The target is a bacterial FeS cluster biogenesis domain-containing protein.

Target sequence: MKQKQIFEITDNAAKQIIKSSESTDSKDWPLRIAVNVSEDGKFNYLMGFDQSKEEDLRLKINSVEIIISPDSMIHLKNCKLDFVELDKGKGTREFIFLNPNDPAYTPPDDSLDENITHDL

Starting nanobody, numbered sequentially along the chain: QLQLVESGGGLVQAGGSMRLSCAASGTISGYAVGWHRQAPGKQRELVAKIVNDLIYYDDSVKGRFTISRDNTKNTVYLQMNSLKVEDTAVYYCAAIGPSRVEIFYWGQGTQVTVSS

In silico complex, binder last:
Amino acid sequence: MKQKQIFEITDNAAKQIIKSSESTDSKDWPLRIAVNVSEDGKFNYLMGFDQSKEEDLRLKINSVEIIISPDSMIHLKNCKLDFVELDKGKGTREFIFLNPNDPAYTPPDDSLDENITHDL
Amino acid sequence: QLQLVESGGGLVQAGGSMRLSCAASGTISGYAVGWHRQAPGKQRELVAKIVNDLIYYDDSVKGRFTISRDNTKNTVYLQMNSLKVEDTAVYYCAAIGPSRVEIFYWGQGTQVTVSS
């Protein structure tokens, strides 16, 4: 039986996060991922190494320790964190959130999206 | 990877003054930069923040603390006057970058101890 994943991190993102964590002091803080939704519905993503709080969801995904507040988690279900080159030929990579909950997100092209429920 | 190093903490008598510095390893122009503090047994709390020309203070420090920034030195300061025993805490510098996915950074902290 496959467990439902509530958040994913690609290998590219995990490698970059681990590389960044090695440059910090030996506090061994997990990565906080947060999202704030503005009044106009815009998703604003925030991430960084931080102390955990009692209310945080703690996850270990692809060798990365993650903390997410309950308020942020409702906006991050089925989200994937990647680290990719957005501008072809520039050679720079950026973190991106592939988030089906985000109105600005355009998933890979599936011409038609079916209205079939996924409760089967 | 931006690094933040706080300095200037130490022991001071109540009523005294102290200046904290937060030196960044790179440009902080365009960053939101702030000071937080964590007293024993308490959660970290925001003390002061500077975003471009906008400055915010927690009510507990208004009129006593002043945040300022020197972009040529990539350094942010917290001038603390009229210090109280209640100001005793580890003070952390924090910075948030201006990019689309905002990345935040913490310094390692500097201890401020106010004795009566």
């Amino acid at each position: 039986m496959k467990q439902k994943q509530i958040f994913e991190i690609t290998d590219n993102a995990a490698k970059q996060i681990i590389k960044s964590s090695e440059s910090t002091d030996s506090k061994d803080w997990p990565l906080r991922i947060a999202v704030n939704v503005s009044e106009d519905g815009k998703f604003n993503y925030l991430m960084g190494f931080d102390q955990s709080k009692e209310e945080d969801l703690r996850l270990k995904i692809n060798s990365v320790e993650i903390i997410i507040s309950p308020d942020s988690m409702i906006h991050l279900k089925n989200c994937k964190l990647d680290f990719v080159e957005l501008d072809k030929g520039k050679g720079t990579r950026e973190f991106i959130f592939l988030n089906p909950n985000d109105p600005a997100y355009t998933p890979p092209d599936d011409s038609l999206d079916e209205n079939i429920t996924h409760d089967l | 990877q931006l690094q933040l190093v706080e300095s200037g903490g130490g022991l001071v008598q109540a009523g005294g003054s102290m200046r904290l510095s937060c030196a960044a390893s790179g440009t902080i122009s365009g960053y939101a930069v702030g000071w937080h503090r964590q007293a024993p047994g308490k959660q970290r709390e925001l003390v002061a923040k500077i975003v471009n020309d906008l400055i915010y203070y927690d009510d507990s420090v208004k009129g006593r603390f002043t945040i300022s920034r020197d972009n040529t030195k990539n350094t942010v300061y917290l001038q603390m006057n009229s210090l109280k025993v209640e100001d005793t805490a580890v003070y952390y510098c924090a910075a948030i970058g201006p990019s689309r996915v905002e990345i935040f950074y913490w310094g390692q902290g500097t201890q401020v101890t106010v004795s009566s």

All structures and binding changes here are computed predictions, and none comes from an experiment.

What happens with Val101Phe, in the nanobody's CDR3 loop?

Prediction: The mutant is expected to bind far worse. Val101 nestles against the target's Tyr45, Met47 and Phe97, whereas the mutant has no reliable placement. Phenylalanine is also hydrophobic, so its bulk is the likely problem.

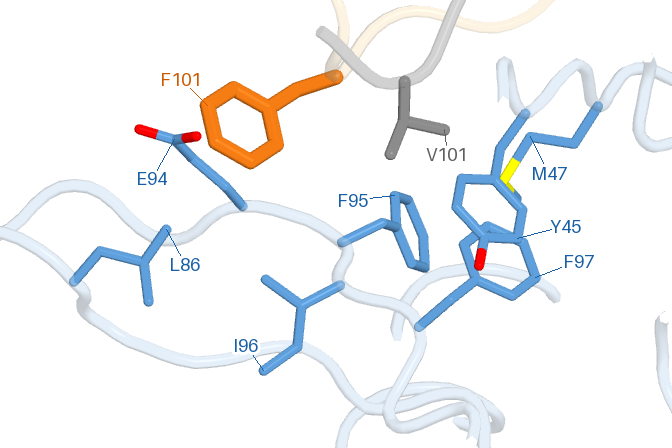
Val101Phe, with the old side chain gray, the new one orange, and target residues including Tyr45, Met47 and Phe97 blue. Only one of the repeated predictions is pictured each time, with dashes for its possible hydrogen bonds; a bond that most other predictions lack is treated as absent in the text.

How does Phe104Gln, further along CDR3, fare?

Prediction: It is expected to hurt badly. Phe104 lies against target Arg32, Leu46, Met47, Gly48 and Asp50, and shares a backbone hydrogen bond with Met47. The mutant's position is uncertain, but flexible, polar glutamine probably cannot reproduce the ring's broad contact.

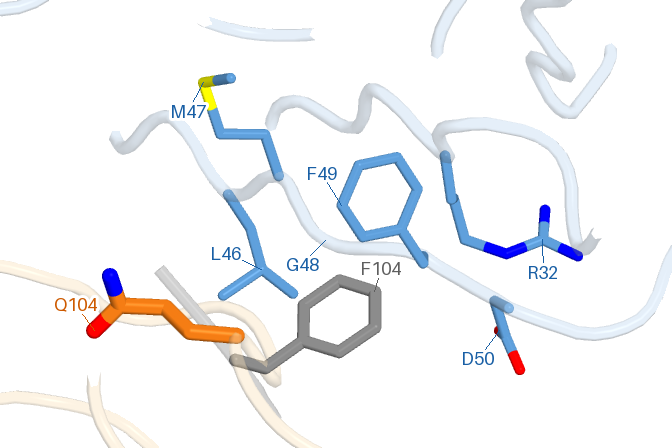
Phe104Gln beside target Arg32 and Leu46 through Asp50.

What does Val33Met do in CDR1?

Prediction: This mutant is predicted to bind better and becomes the working design. Neither valine nor the longer methionine keeps contact with the target, so the contacts leave the gain unexplained.

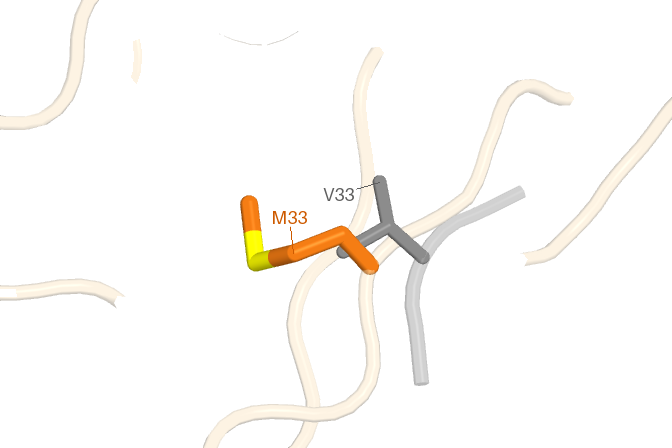
Val33Met, with no target residue near enough to draw.

What about Phe104Asn?

Prediction: Computed affinity is much lower, and no dependable complex emerges. Small, polar asparagine presumably cannot cover the surface around target Leu46 and Gly48 as the ring does.

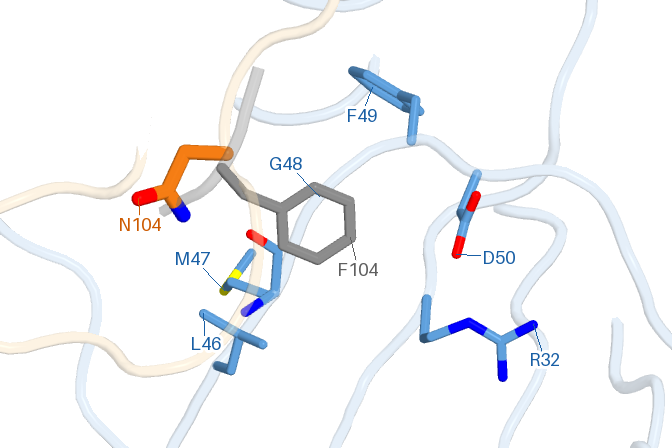
Phe104Asn beside target Arg32 and Leu46 through Asp50.

What follows from pairing Arg100Gly with Glu102Ser in CDR3?

Prediction: The pair is predicted to be harmless, but brings no clear gain and is not kept. Arg100 only grazes target Tyr45 and Leu120, and glycine makes no lasting contact. Glu102 rests on target Leu46 and bonds backbone to backbone with Tyr45 and Met47. The mutant sits differently, with Ser102 touching target Trp29 and hydrogen bonding to Asp50 and the Phe49 backbone. These new contacts may offset the lost ones.

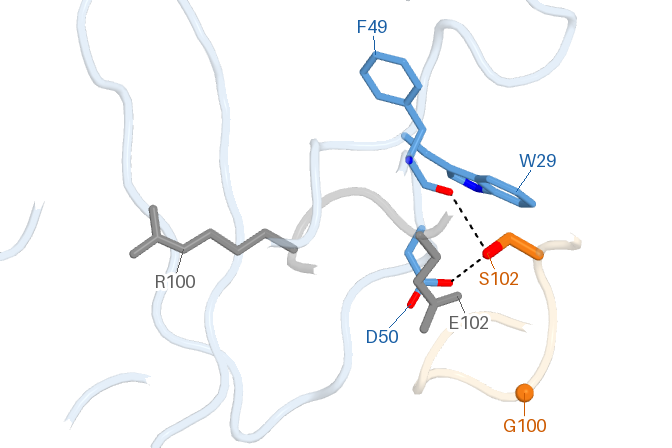
Arg100Gly and Glu102Ser with target Trp29, Phe49 and Asp50.

How do Arg100Ile and Phe104Tyr do together?

Prediction: They come out far behind in the calculation, with no trustworthy binding geometry. Arg100 has little contact to lose, which suggests that tyrosine's added hydroxyl fits poorly where Phe104 meets the target. Still, neither replacement is isolated.

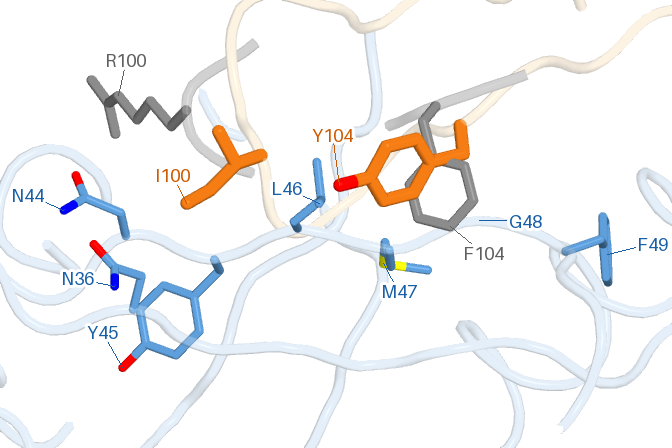
Arg100Ile and Phe104Tyr with target Asn36 and Asn44 through Phe49.

What if Ile103Gln accompanies Phe104Val?

Prediction: Predicted affinity drops steeply, and the binder cannot be placed with confidence. Ile103, in CDR3, only brushes target Met47 and Phe95, while Phe104 makes extensive contact. Valine may be too small to stand in for the ring, though the polar glutamine could also contribute.

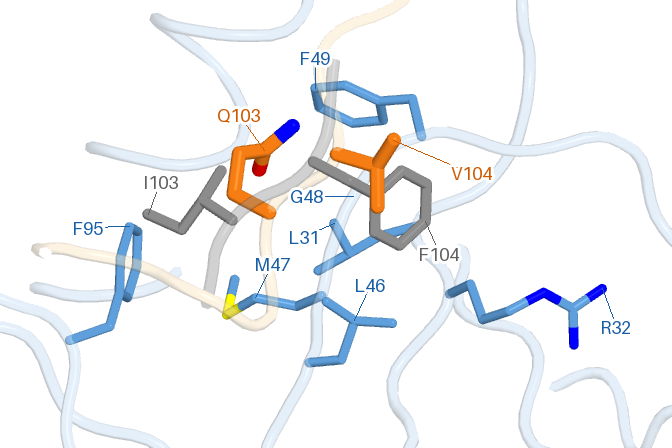
Ile103Gln and Phe104Val with target Arg32, Leu46, Met47 and Phe95.

Where does Glu102Leu leave the design?

Prediction: It is predicted to be very harmful, leaving the complex unresolved. Leucine might seem a good partner for target Leu46, and could in principle keep Glu102's backbone bonds to Tyr45 and Met47. The contacts do not explain this loss.

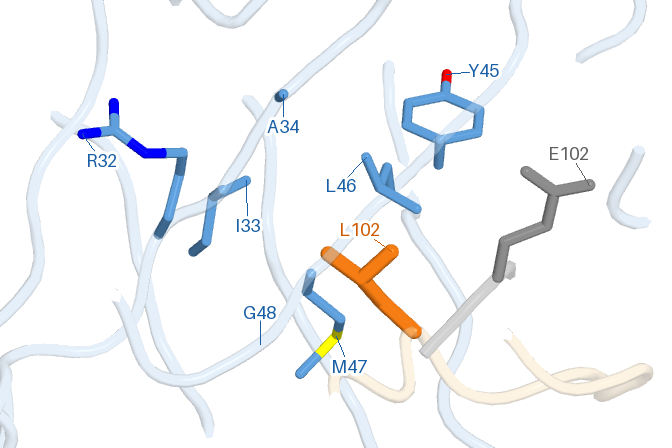
Glu102Leu with target Tyr45, Leu46 and Met47.

What is the effect of Val101Arg?

Prediction: Modelled binding is far worse, with no convincing fit. Arginine brings length and charge to the hydrophobic patch of target Tyr45, Met47 and Phe97, where compact valine probably fits more easily and costs less to bury.

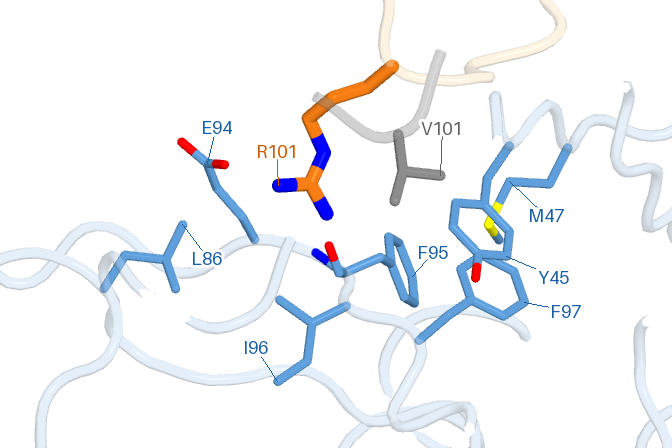
Val101Arg with target Tyr45, Met47, Phe95 and Phe97.

What comes of combining Ser99Gly and Glu102Arg in CDR3?

Prediction: The pair is expected to help, and both join Met33 in the working design. Position 99 has no persistent target contact before or after. Arg102 keeps the backbone bonds to target Tyr45 and Met47 but loses glutamate's packing against Leu46. Glycine may ease the loop's turn, or the charge reversal may suit the target, but neither can be credited alone.

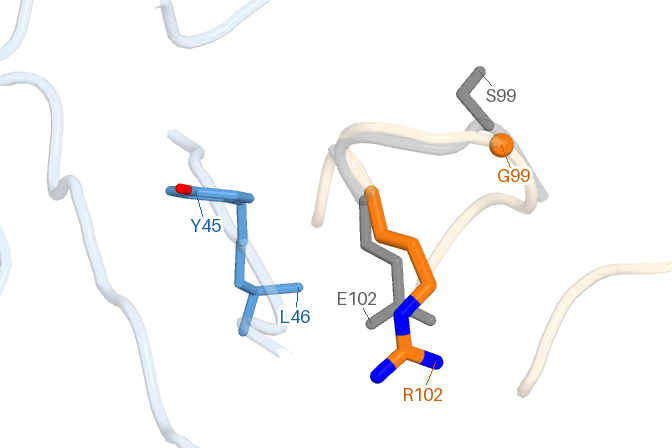
Ser99Gly and Glu102Arg with target Tyr45 and Leu46.

How does this working design respond to Phe104His?

Prediction: Its computed affinity falls sharply, and its placement becomes unreliable. Histidine is aromatic, but smaller and more polar than phenylalanine, so a flat ring alone seems insufficient against target Leu46, Met47 and Gly48.

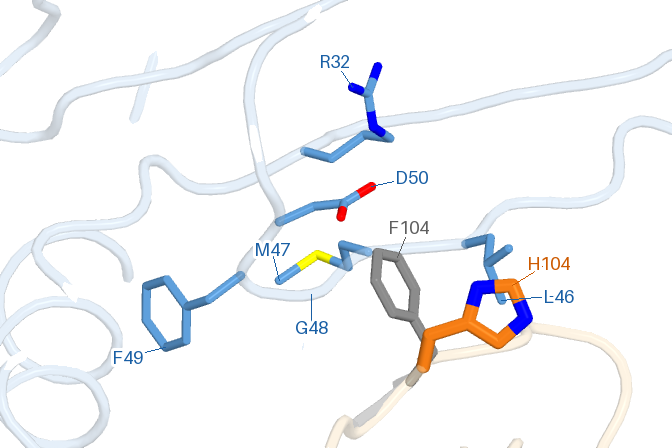
Phe104His beside target Arg32 and Leu46 through Asp50.

And Arg100Gly together with Phe104Tyr?

Prediction: The combination is expected to hurt greatly and yields no credible complex. Arg100 has no regular target contact in the working design, while Phe104 retains its whole patch. Suspicion again falls on the hydroxyl, although glycine could also loosen the loop.

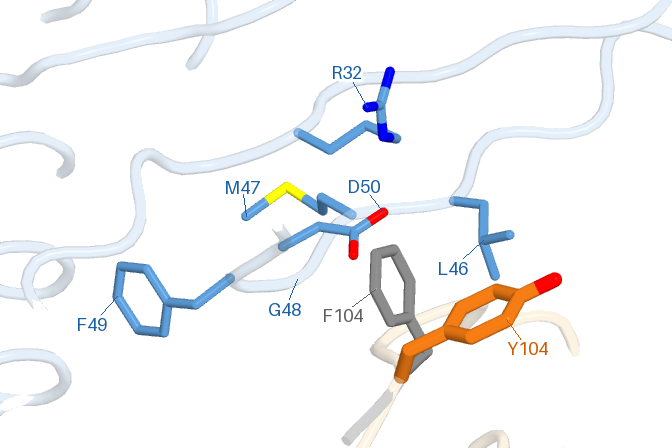
Phe104Tyr beside target Arg32 and Leu46 through Asp50.

What do Val101Lys and Phe104Asn do jointly?

Prediction: They are predicted to bind far worse, with no settled orientation. Val101 now touches target Phe95 as well as Tyr45, Met47 and Phe97, an unpromising setting for charged lysine. Phe104Asn alone is already very harmful in the earlier prediction, so lysine's share is unknown.

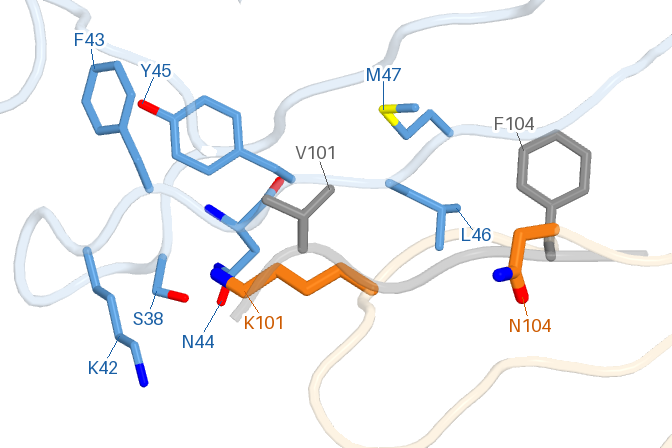
Val101Lys and Phe104Asn with target Lys42 through Met47.

What happens when Ile96Phe, in CDR3, joins Phe104His?

Prediction: The mutant lands far behind in the prediction, and its contacts cannot be assigned. The binder's Ile96 only skims target Leu46 in the working design. A larger side chain there evidently does not make up for histidine at 104.

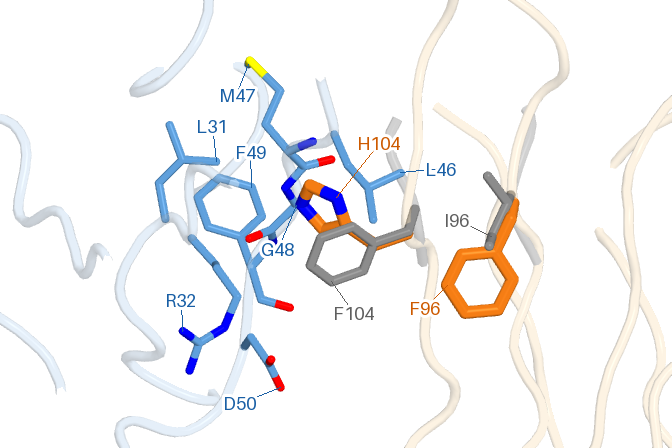
Ile96Phe and Phe104His with target Arg32 and Leu46 through Asp50.

How does Ser29Ile, in CDR1, compare?

Prediction: Predicted affinity is about the same, so Ser29 stays. Neither residue holds a contact with the target. Elsewhere, the binder's Gln1 gains a hydrogen bond to target Ser20, without evident benefit.

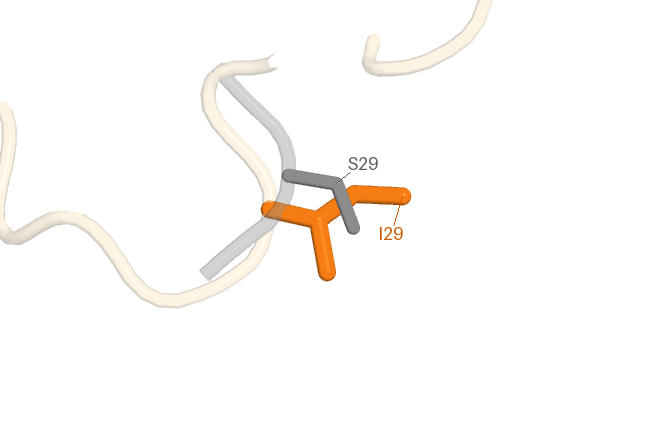
Ser29Ile, with no target residue near enough to draw.

What does Ile103Leu change?

Prediction: The replacement is expected to be neutral and is not adopted. Ile103 leans on target Met47 in the working design, and leucine, similarly sized and hydrophobic, does likewise. The binder's Gln1 also picks up contact with target Thr24.

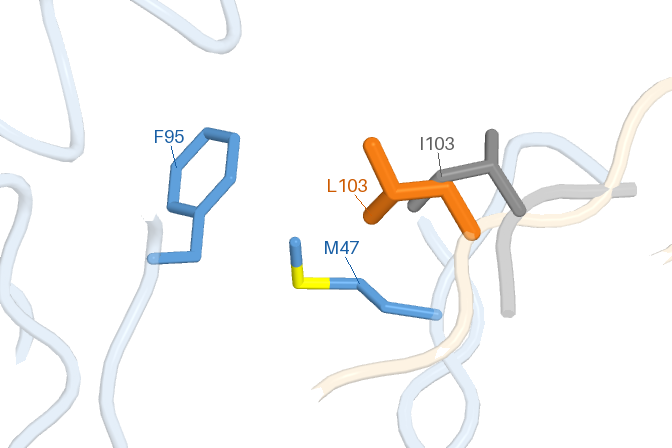
Ile103Leu with target Met47 and Phe95.

The best design overall carries Val33Met, Ser99Gly and Glu102Arg. It is predicted to bind far better than the start, with a confidently modelled interface.

Final sequence: QLQLVESGGGLVQAGGSMRLSCAASGTISGYAMGWHRQAPGKQRELVAKIVNDLIYYDDSVKGRFTISRDNTKNTVYLQMNSLKVEDTAVYYCAAIGPGRVRIFYWGQGTQVTVSS

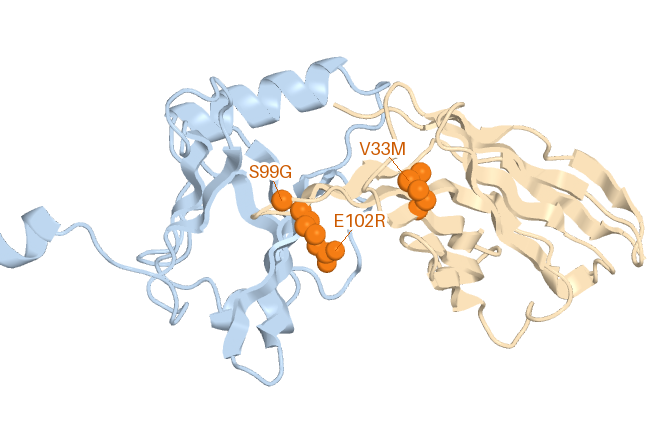
The final complex, with the target pale blue, the binder pale orange and the side chains that differ from the start as orange spheres.

The predictions favor a CDR3 that pairs with the target's strand at Tyr45 and Met47 through the backbone of binder positions 102 and 104. They favor compact, hydrophobic valine at 101, facing target Tyr45, Met47, Phe95 and Phe97, and phenylalanine at 104. Either isoleucine or leucine serves at 103. Arg102 with Gly99 is preferred as a pair, and Met33 helps without steady target contact.

The framework adds contacts that these mutants leave untested. Its Arg44 forms a salt bridge with target Asp50, and its Trp106 hydrogen bonds to that same residue while resting on target Trp29. Binder Gln3 bonds to the backbone of target Ser23, and binder Gln108 touches target Asp25 and Lys27.

The predictions argue against bulky or positively charged side chains at 101, leucine at 102, and polar substitutes for Phe104. Tyrosine and valine at 104 also look risky, though both appear only alongside other replacements.